Researcher: The target is the CRISPR-associated endoribonuclease Cas2 from Leptotrichiaceae, with this sequence: MRLLVYFDLPVSTKLERKQAQDFRKNLLSEGFIMMQFSCYSRFCRNDAESSKYFNRVKKLSNKLSGGEVRILKITNKQYENMLILVKEPKLSEIKLSKNPLVIF

The starting minibinder is: SDYELLADLAERIVAYLESQGWEVERDKDGYFFVSKDNVEIIVDVMFDASGEPFLMLVFYDLDKGEMIEEIQIKPEDVQ

This is the structural model for those sequences.
């Protein structure tokens, strides 16, 4: 199964942008990978692991001064069946939507 | 090392942007804040859960208060 973390954080001030950067850094260090900008996923072996990392994201989110963080647990089948669609594309936006860098 | 490769790339990117008139600040945590007009780029080397390094670039539109783009570069992407 996988955890999906989708966030929309305030980024109007430098402090807010730094908090958003720290949040990304912490997600990556916890084993999340970027699917696309502001959307991260983590593979979880079982329900116990998914609950552990759900709680870790909740803890990280408590450090944020605002915005939204959404967490969804999905099956591996659901993740594999995800459709990738491109709308109003620019070349850079197409590359970002179709080819997020994966860190292994 | 892979970290040194990415750190050197980060510094070369930042130096190039500075030569093109971008303002550069590096904070105490090592983040580069690189800005010109309404665009800010935050540049840093981060690590995944396995300890593997990657270069992160995040682009902001300061007028709209929005993130534009998020790019990750791995050591194998550098040629």
């Amino acid at each position: 199964m996988r955890l999906l973390v989708y966030f929309d954080l305030p980024v109007s001030t430098k402090l807010e942008r730094k908090q958003a950067q720290d949040f990304r850094k912490n997600l990556l260090s916890e084993g999340f990978i970027m699917m696309q900008f502001s959307c991260y996923s983590r593979f979880c072996r079982n329900d116990a692991e998914s609950s552990k990392y759900f709680n870790r994201v909740k803890k990280l989110s408590n450090k944020l001064s605002g915005g939204e963080v959404r967490i969804l647990k999905i099956t591996n089948k659901q993740y594999e069946n995800m459709l990738i669609l491109v709308k109003e594309p620019k070349l850079s936006e197409i590359k970002l939507s179709k080819n997020p860098l994966v860190i292994f | 090392s892979d970290y040194e490769l990415l750190a050197d790339l980060a510094e070369r990117i930042v130096a190039y942007l500075e030569s093109q008139g971008w303002e550069v600040e590096r904070d105490k945590d090592g983040y580069f804040f690189v800005s010109k007009d309404n665009v800010e780029i935050i540049v840093d080397v981060m690590f995944d859960a396995s300890g593997e390094p990657f270069l992160m670039l995040v682009f902001y539109d300061l007028d709209k208060g929005e993130m534009i783009e998020e790019i990750q570069i791995k050591p194998e992407d550098v040629q």

Modeller: Every structure and binding outcome here is a prediction, and nothing has been measured.

Researcher: Is there any predicted binding penalty from changing the binder's glutamate 25 to glutamine and glutamate 66 to arginine?

Modeller: None, and no bonus either, so the starting design remains the running best. The salt bridge from binder position 25 to target Lys14 becomes a hydrogen bond, which may be an adequate replacement. Position 66 only grazes target Val11 with either charge.

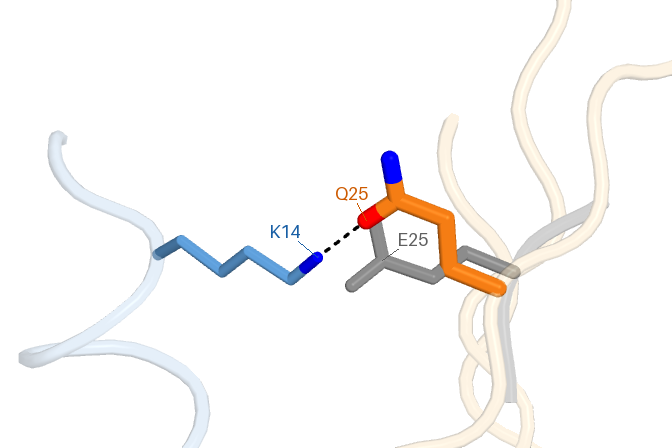
Glutamate 25 to glutamine beside target Lys14, with the old side chain gray, the new one orange and target residues blue. In every panel, a dashed line is a polar contact in that particular model; some don't hold up in repeat predictions, and the text doesn't count them.

Researcher: With aspartate 37 to glutamate and glutamine 72 to arginine, is the mutant predicted to bind better, worse or the same?

Modeller: About the same, so neither is kept. Binder position 37 has no lasting target contact, and Arg72 rests on target Met34 as the glutamine does. The pose shifts, with some contacts gained and others lost.

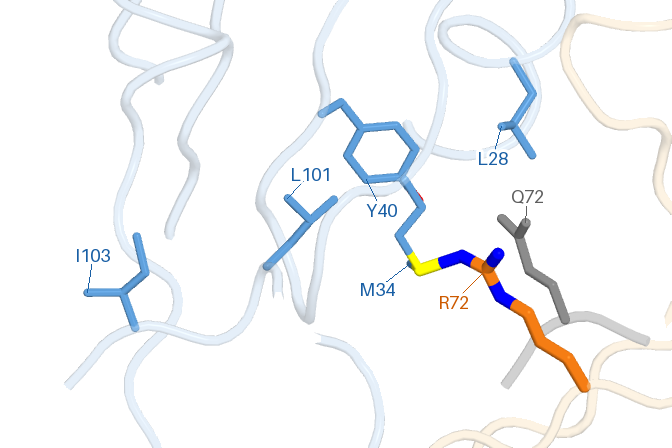
Glutamine 72 to arginine, with target Leu28, Met34 and Tyr40.

Researcher: Does phenylalanine 47 to tryptophan, with alanine 49 to glycine, enhance the predicted affinity?

Modeller: Yes, and both carry forward in a new running best. The binder shifts, and the backbone hydrogen bond from its loop position 49 moves from target Leu28 to Phe32. Glycine allows backbone angles that alanine resists, which may ease that pairing. Binder Trp47 only brushes target Leu28, much like the phenylalanine, but the two substitutions' effects can't be separated here.

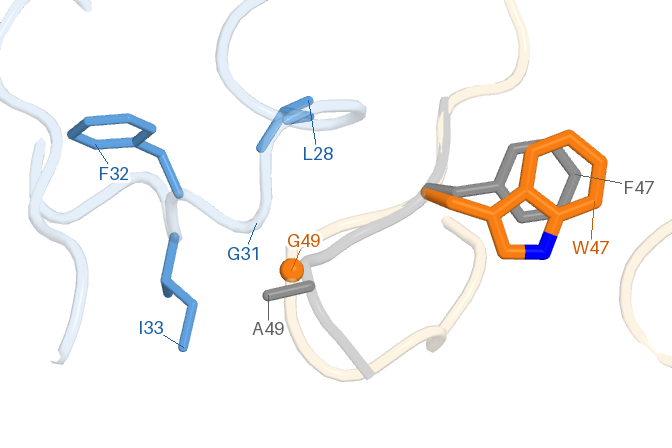
Alanine 49 to glycine and phenylalanine 47 to tryptophan near target Leu28 and Phe32, with the old binder laid onto the new pose.

Researcher: Are tyrosine 16 to serine and isoleucine 71 to leucine likely to hurt the interaction?

Modeller: No, it is predicted to stay about the same, and neither is kept. The binder's helix loses a faint touch on target Pro100 and Leu101 at position 16, while its Leu71 reaches target Leu91 in a shifted pose. These small changes may offset each other.

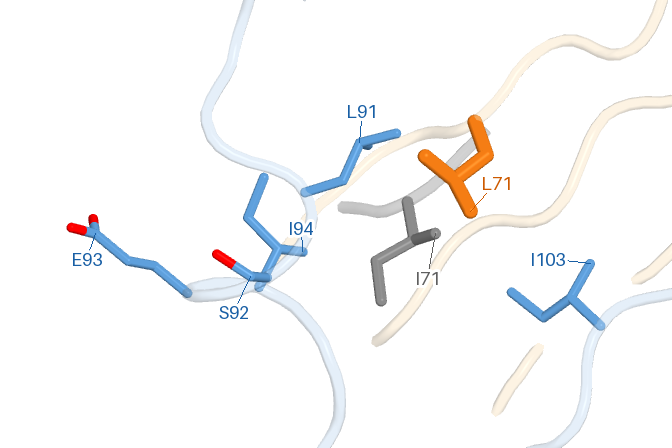
Isoleucine 71 to leucine, with target Leu91, Ile94 and Ile103.

Researcher: With valine 58 to isoleucine and glutamate 70 to histidine, would the modelled binder hold on more firmly?

Modeller: Yes, more firmly, and this becomes the running best. Both strand positions lie against target Phe37 before and after. Isoleucine offers that ring more hydrocarbon, and histidine replaces a negative charge with an aromatic side chain, so either could suit it better. Binder Asp44 also gains a hydrogen bond to target Gln21.

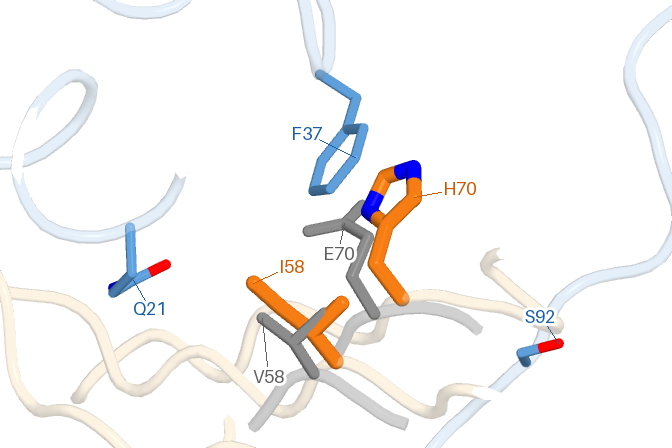
Valine 58 to isoleucine and glutamate 70 to histidine, with target Gln21 and Phe37.

Researcher: How would you tag the prediction for phenylalanine 33 to leucine with phenylalanine 54 to methionine: better, worse or tie?

Modeller: Worse, so both phenylalanines stay. Binder Phe33 lies along target Lys14 and Lys18, whereas leucine hardly reaches Lys14, and binder Tyr31 loses its hydrogen bond to target Asp22. Binder Met54 preserves the contacts with target Leu28 and Met34, so position 33 is the likelier cause.

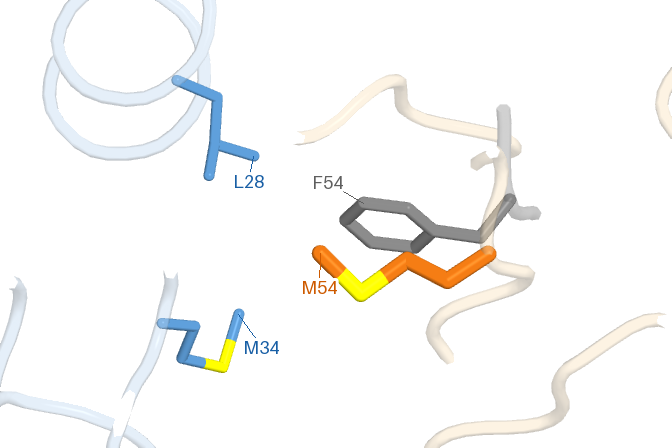
Phenylalanine 54 to methionine, with target Leu28 and Met34.

Researcher: Any predicted penalty from tryptophan 47 to phenylalanine and glutamine 72 to isoleucine?

Modeller: None, but no bonus, and the running best stands. Either ring at binder position 47 just skims target Leu28, and Ile72 keeps the contact with target Met34. Binder Asp48 comes off target Ile33. The tie hints that the tryptophan is dispensable.

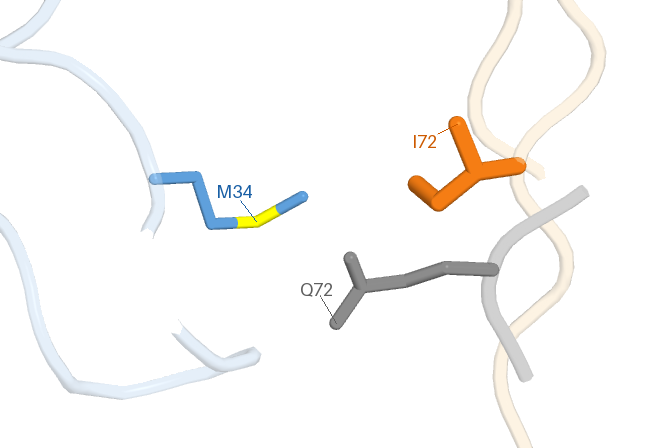
Glutamine 72 to isoleucine beside target Met34.

Researcher: Is the prediction better, worse or the same for isoleucine 58 to methionine, tyrosine 60 to phenylalanine and methionine 67 to threonine?

Modeller: Worse, and all three are dropped. Binder positions 58 and 67 still meet target Phe37, and position 60 still meets target Val11 and Arg17. However, the pose shifts, and binder Asp44 loses its hydrogen bond to target Gln21 and its packing against Lys25. The reshaped surface may seat less well, though no single substitution can be blamed.

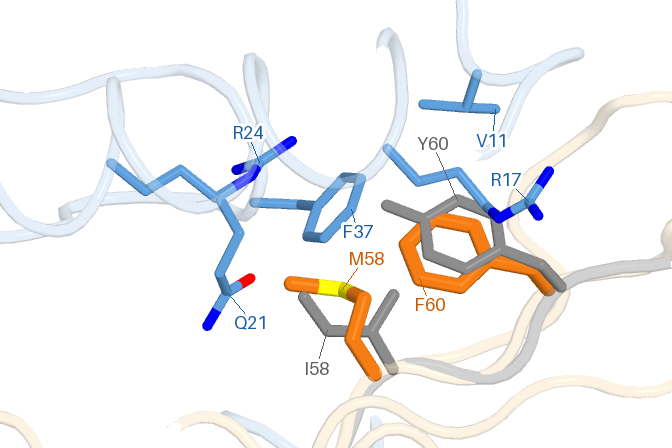
Tyrosine 60 to phenylalanine and isoleucine 58 to methionine, with target Val11, Arg17 and Phe37.

Researcher: Do leucine 9 to phenylalanine and phenylalanine 33 to glutamine enhance the computed affinity?

Modeller: No, they diminish it and are set aside. Binder position 9 stays clear of the target. Gln33, like leucine earlier, gives up the packing on target Lys14 and Lys18, and binder Tyr31 again loses target Asp22 and Lys25. The hydrocarbon stems of those first two lysines seem to want a nonpolar partner with enough reach.

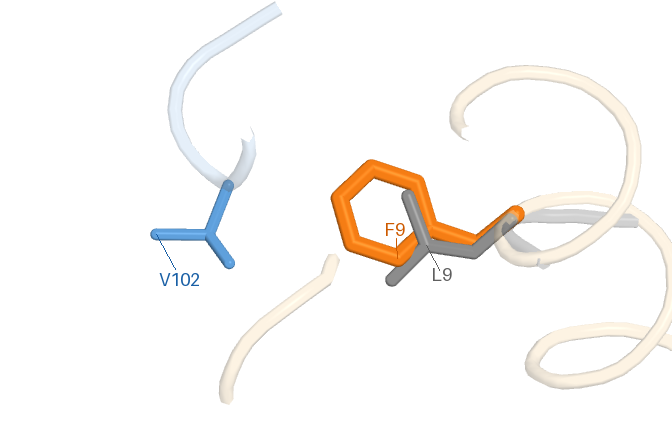
Leucine 9 to phenylalanine near target Val102, with the old binder laid onto the new pose.

Researcher: Are aspartate 29 to glutamate, valine 39 to arginine and glutamine 72 to isoleucine expected to hurt the interaction?

Modeller: No, they should help according to the prediction, and all three enter the running best. Binder Asp29 forms a salt bridge with target Lys18 but sits close to the negative target Asp22. Glutamate only grazes both, so relief from repulsion may outweigh the lost bridge. Binder Arg39 makes no steady contact, and Ile72, previously part of a tie, stays on target Met34. Binder Ile13 and Tyr16 also settle against target Phe104. The credit belongs to the set.

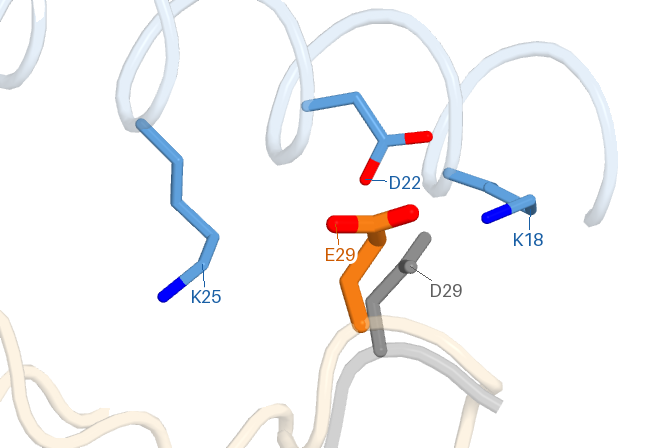
Aspartate 29 to glutamate, with target Lys18, Asp22 and Lys25.

Researcher: Would histidine 70 to phenylalanine and aspartate 77 to glutamate give a firmer predicted hold?

Modeller: No, a looser one, so neither stays. Binder Phe70 still contacts target Phe37, while position 77 loses its slight contact with target Lys95 and Leu96. The binder's helix also leaves target Phe104. An aromatic ring alone may not be enough at position 70.

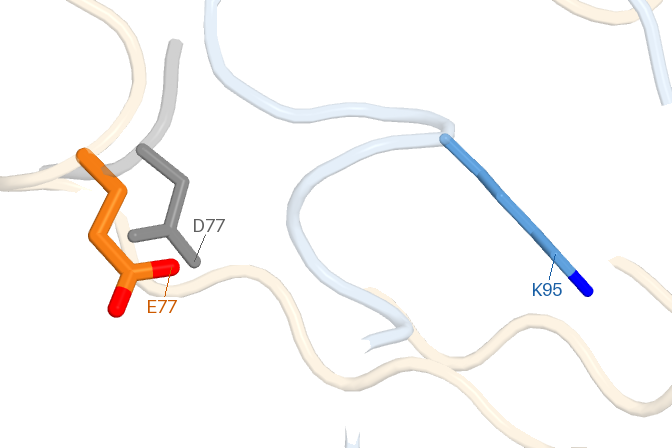
Aspartate 77 to glutamate near target Lys95.

Researcher: Better, worse or tie in the prediction for leucine 57 to isoleucine with histidine 70 to leucine?

Modeller: Far worse, and both are discarded. Binder position 57 has no steady target contact either way, and Leu70 still meets target Phe37. The binder loses its packing on target Phe104 and that of its Asp27 on target Lys18, as in the previous mutant, so the contacts don't explain the size of the drop. Both hydrophobic replacements for histidine fare badly, suggesting that its polar ring matters, though neither comes alone.

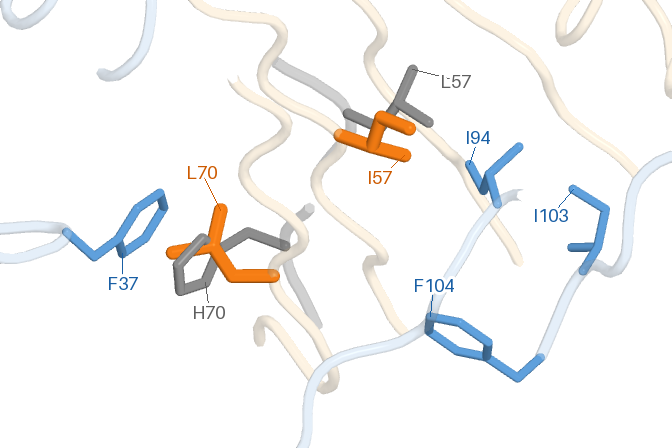
Histidine 70 to leucine and leucine 57 to isoleucine, with target Phe37, Ile94 and Phe104.

Researcher: Any predicted penalty from isoleucine 42 to tryptophan, glycine 65 to lysine and valine 78 to isoleucine?

Modeller: Yes, a penalty, so the running best holds. Binder Trp42 spreads from target Gln21 onto Arg17 and Lys18, binder Lys65 meets target Ser12, and position 78 loses a faint touch on target Lys98. The bulky ring may crowd its neighbours, since binder Asp27 stops packing on target Lys18. A broader contact need not be a better fit.

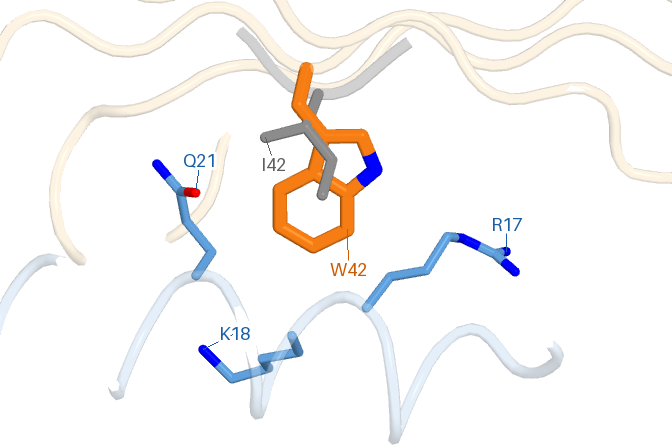
Isoleucine 42 to tryptophan, with target Arg17, Lys18 and Gln21.

Researcher: Is serine 50 to proline, with glutamate 69 to alanine, predicted to be better, worse or the same?

Modeller: About the same, and neither is kept. Binder position 50 trades a light touch on target Ile33 for packing on Gly31, while binder Gly49 loses its backbone bond to target Phe32, perhaps an even exchange. Position 69 stays off the target. The contacts with target Phe104 vanish here too, so their loss need not mean weaker predicted binding.

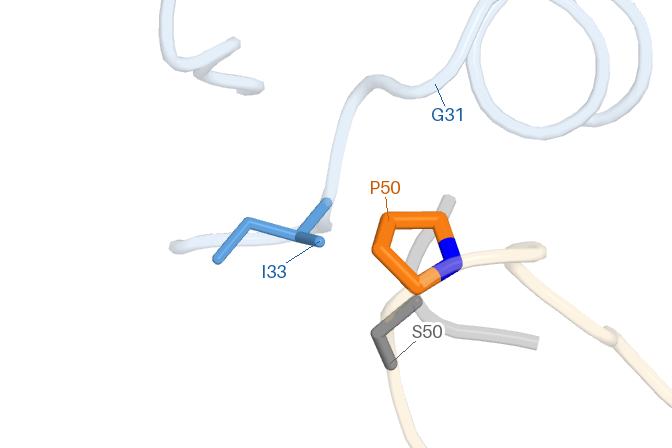
Serine 50 to proline, with target Gly31 and Ile33.

Researcher: Does the mutant with glutamate 66 to aspartate and glutamate 76 to aspartate show enhanced predicted affinity?

Modeller: No, diminished, so both glutamates stay. Binder position 66 still only skims target Val11, and position 76 has no steady partner. Binder Glu29 moves near target Asp22, which could be unfavorable, but the substituted residues' own contacts don't explain the result.

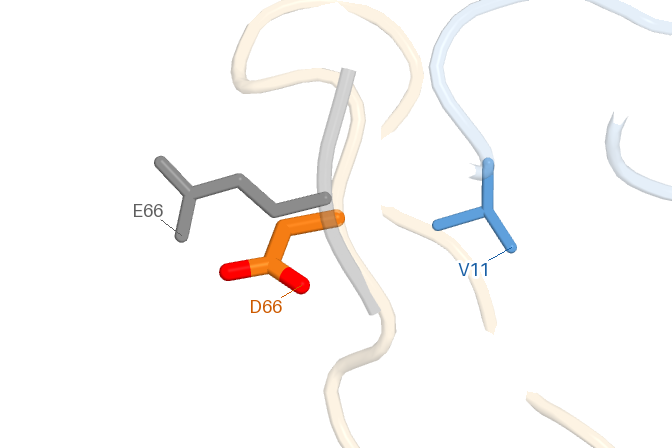
Glutamate 66 to aspartate near target Val11.

Researcher: Are methionine 46 to phenylalanine and glutamate 69 to glutamine likely to hurt?

Modeller: Yes, the prediction is weaker, and neither carries forward. Binder Met46 spans target Arg24, Lys25 and Leu28, whereas phenylalanine misses Arg24, and binder Asp44 loses its hydrogen bond to target Gln21. Position 69 remains out of contact, so I suspect a flexible chain follows this target helix better than a rigid ring.

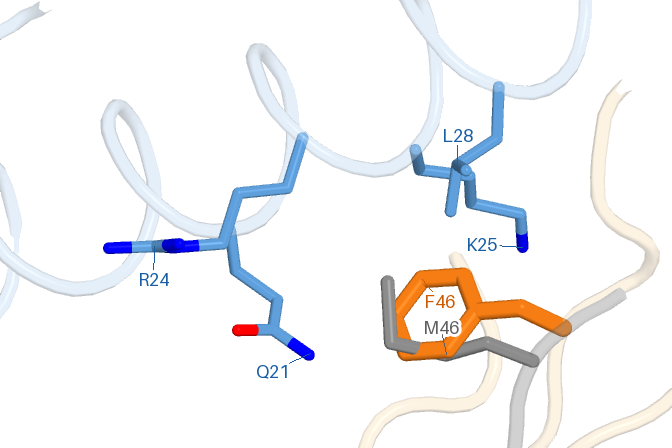
Methionine 46 to phenylalanine, with target Gln21, Arg24, Lys25 and Leu28.

Researcher: Would the modelled binder hold more firmly with phenylalanine 33 to methionine and valine 78 to isoleucine?

Modeller: No, about as firmly, leaving the running best unchanged. Unlike leucine and glutamine, methionine at binder position 33 keeps the packing on both target Lys14 and Lys18. This suggests that nonpolar reach matters more than aromaticity there. Position 78 again loses its faint touch on target Lys98.

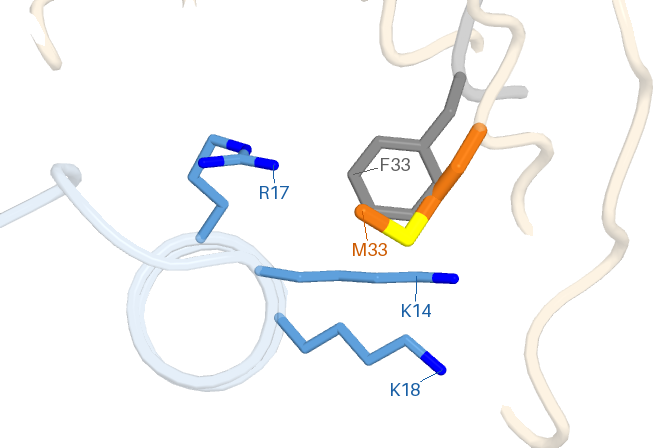
Phenylalanine 33 to methionine, with target Lys14, Arg17 and Lys18.

Researcher: Which tag fits the prediction for glutamate 29 to aspartate, tyrosine 31 to tryptophan and isoleucine 58 to valine: better, worse or tie?

Modeller: Worse, so none is kept. Binder Asp29 is back beside target Asp22, now without a salt bridge to Lys18. Binder Trp31 packs on target Lys18, Gln21 and Lys25 but lacks the tyrosine's hydrogen bonds to Asp22 and the Lys18 backbone. Binder Val58 still meets target Phe37, with a smaller side chain. Any of these could contribute.

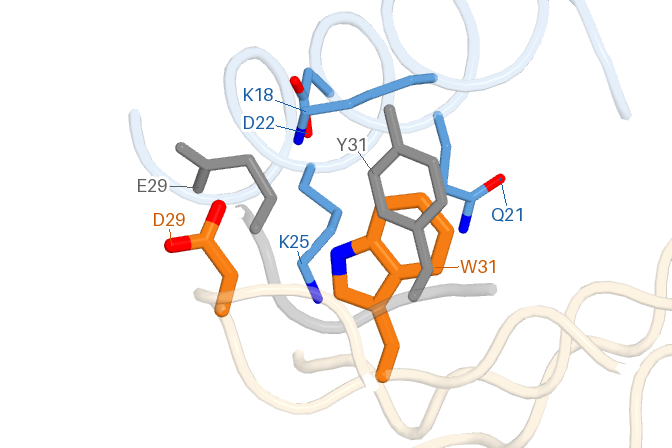
Tyrosine 31 to tryptophan and glutamate 29 to aspartate, with target Lys18, Gln21, Asp22 and Lys25.

Researcher: Which design is best overall?

Modeller: The one that combines Glu29, Arg39, Trp47, Gly49, Ile58, His70 and Ile72. It is predicted to bind far better than the start, with a confidently modelled interface. Its sequence is: SDYELLADLAERIVAYLESQGWEVERDKEGYFFVSKDNREIIVDVMWDGSGEPFLMLIFYDLDKGEMIEHIIIKPEDVQ

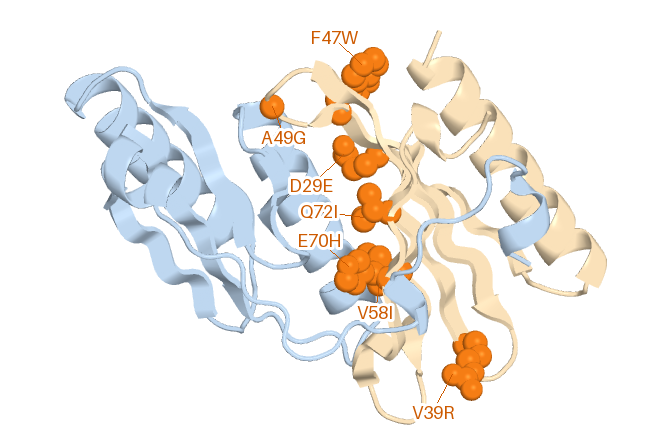
The final complex, with the target pale blue, the binder pale orange and side chains that differ from the start as orange spheres.

Researcher: What does this target want from a binder?

Modeller: The predictions favor a sheet with acidic side chains facing the target's basic helix. Binder Glu25, Asp27, Glu40 and Asp44 pair with target Lys14, Lys18, Arg17 and Lys25, respectively. Among them, the binder does well with phenylalanine or methionine at 33, a hydrogen-bonding tyrosine at 31, a compact isoleucine at 42 and a flexible methionine at 46, while its Tyr60 covers target Val11 and Arg17.

The target's hydrophobic patch of Leu28, Met34 and Phe37 is met by binder Phe54, Met56, Ile58, Met67 and Ile72, along with the polar ring of His70. Binder Gly49 supplies a backbone bond to target Phe32.

The predictions disfavor leucine or glutamine at binder position 33, bulkier rings at 31, 42 and 46, a purely hydrophobic residue at 70, and an aspartate at 29 close to target Asp22. Because every mutant combines substitutions, each of these preferences remains an inference.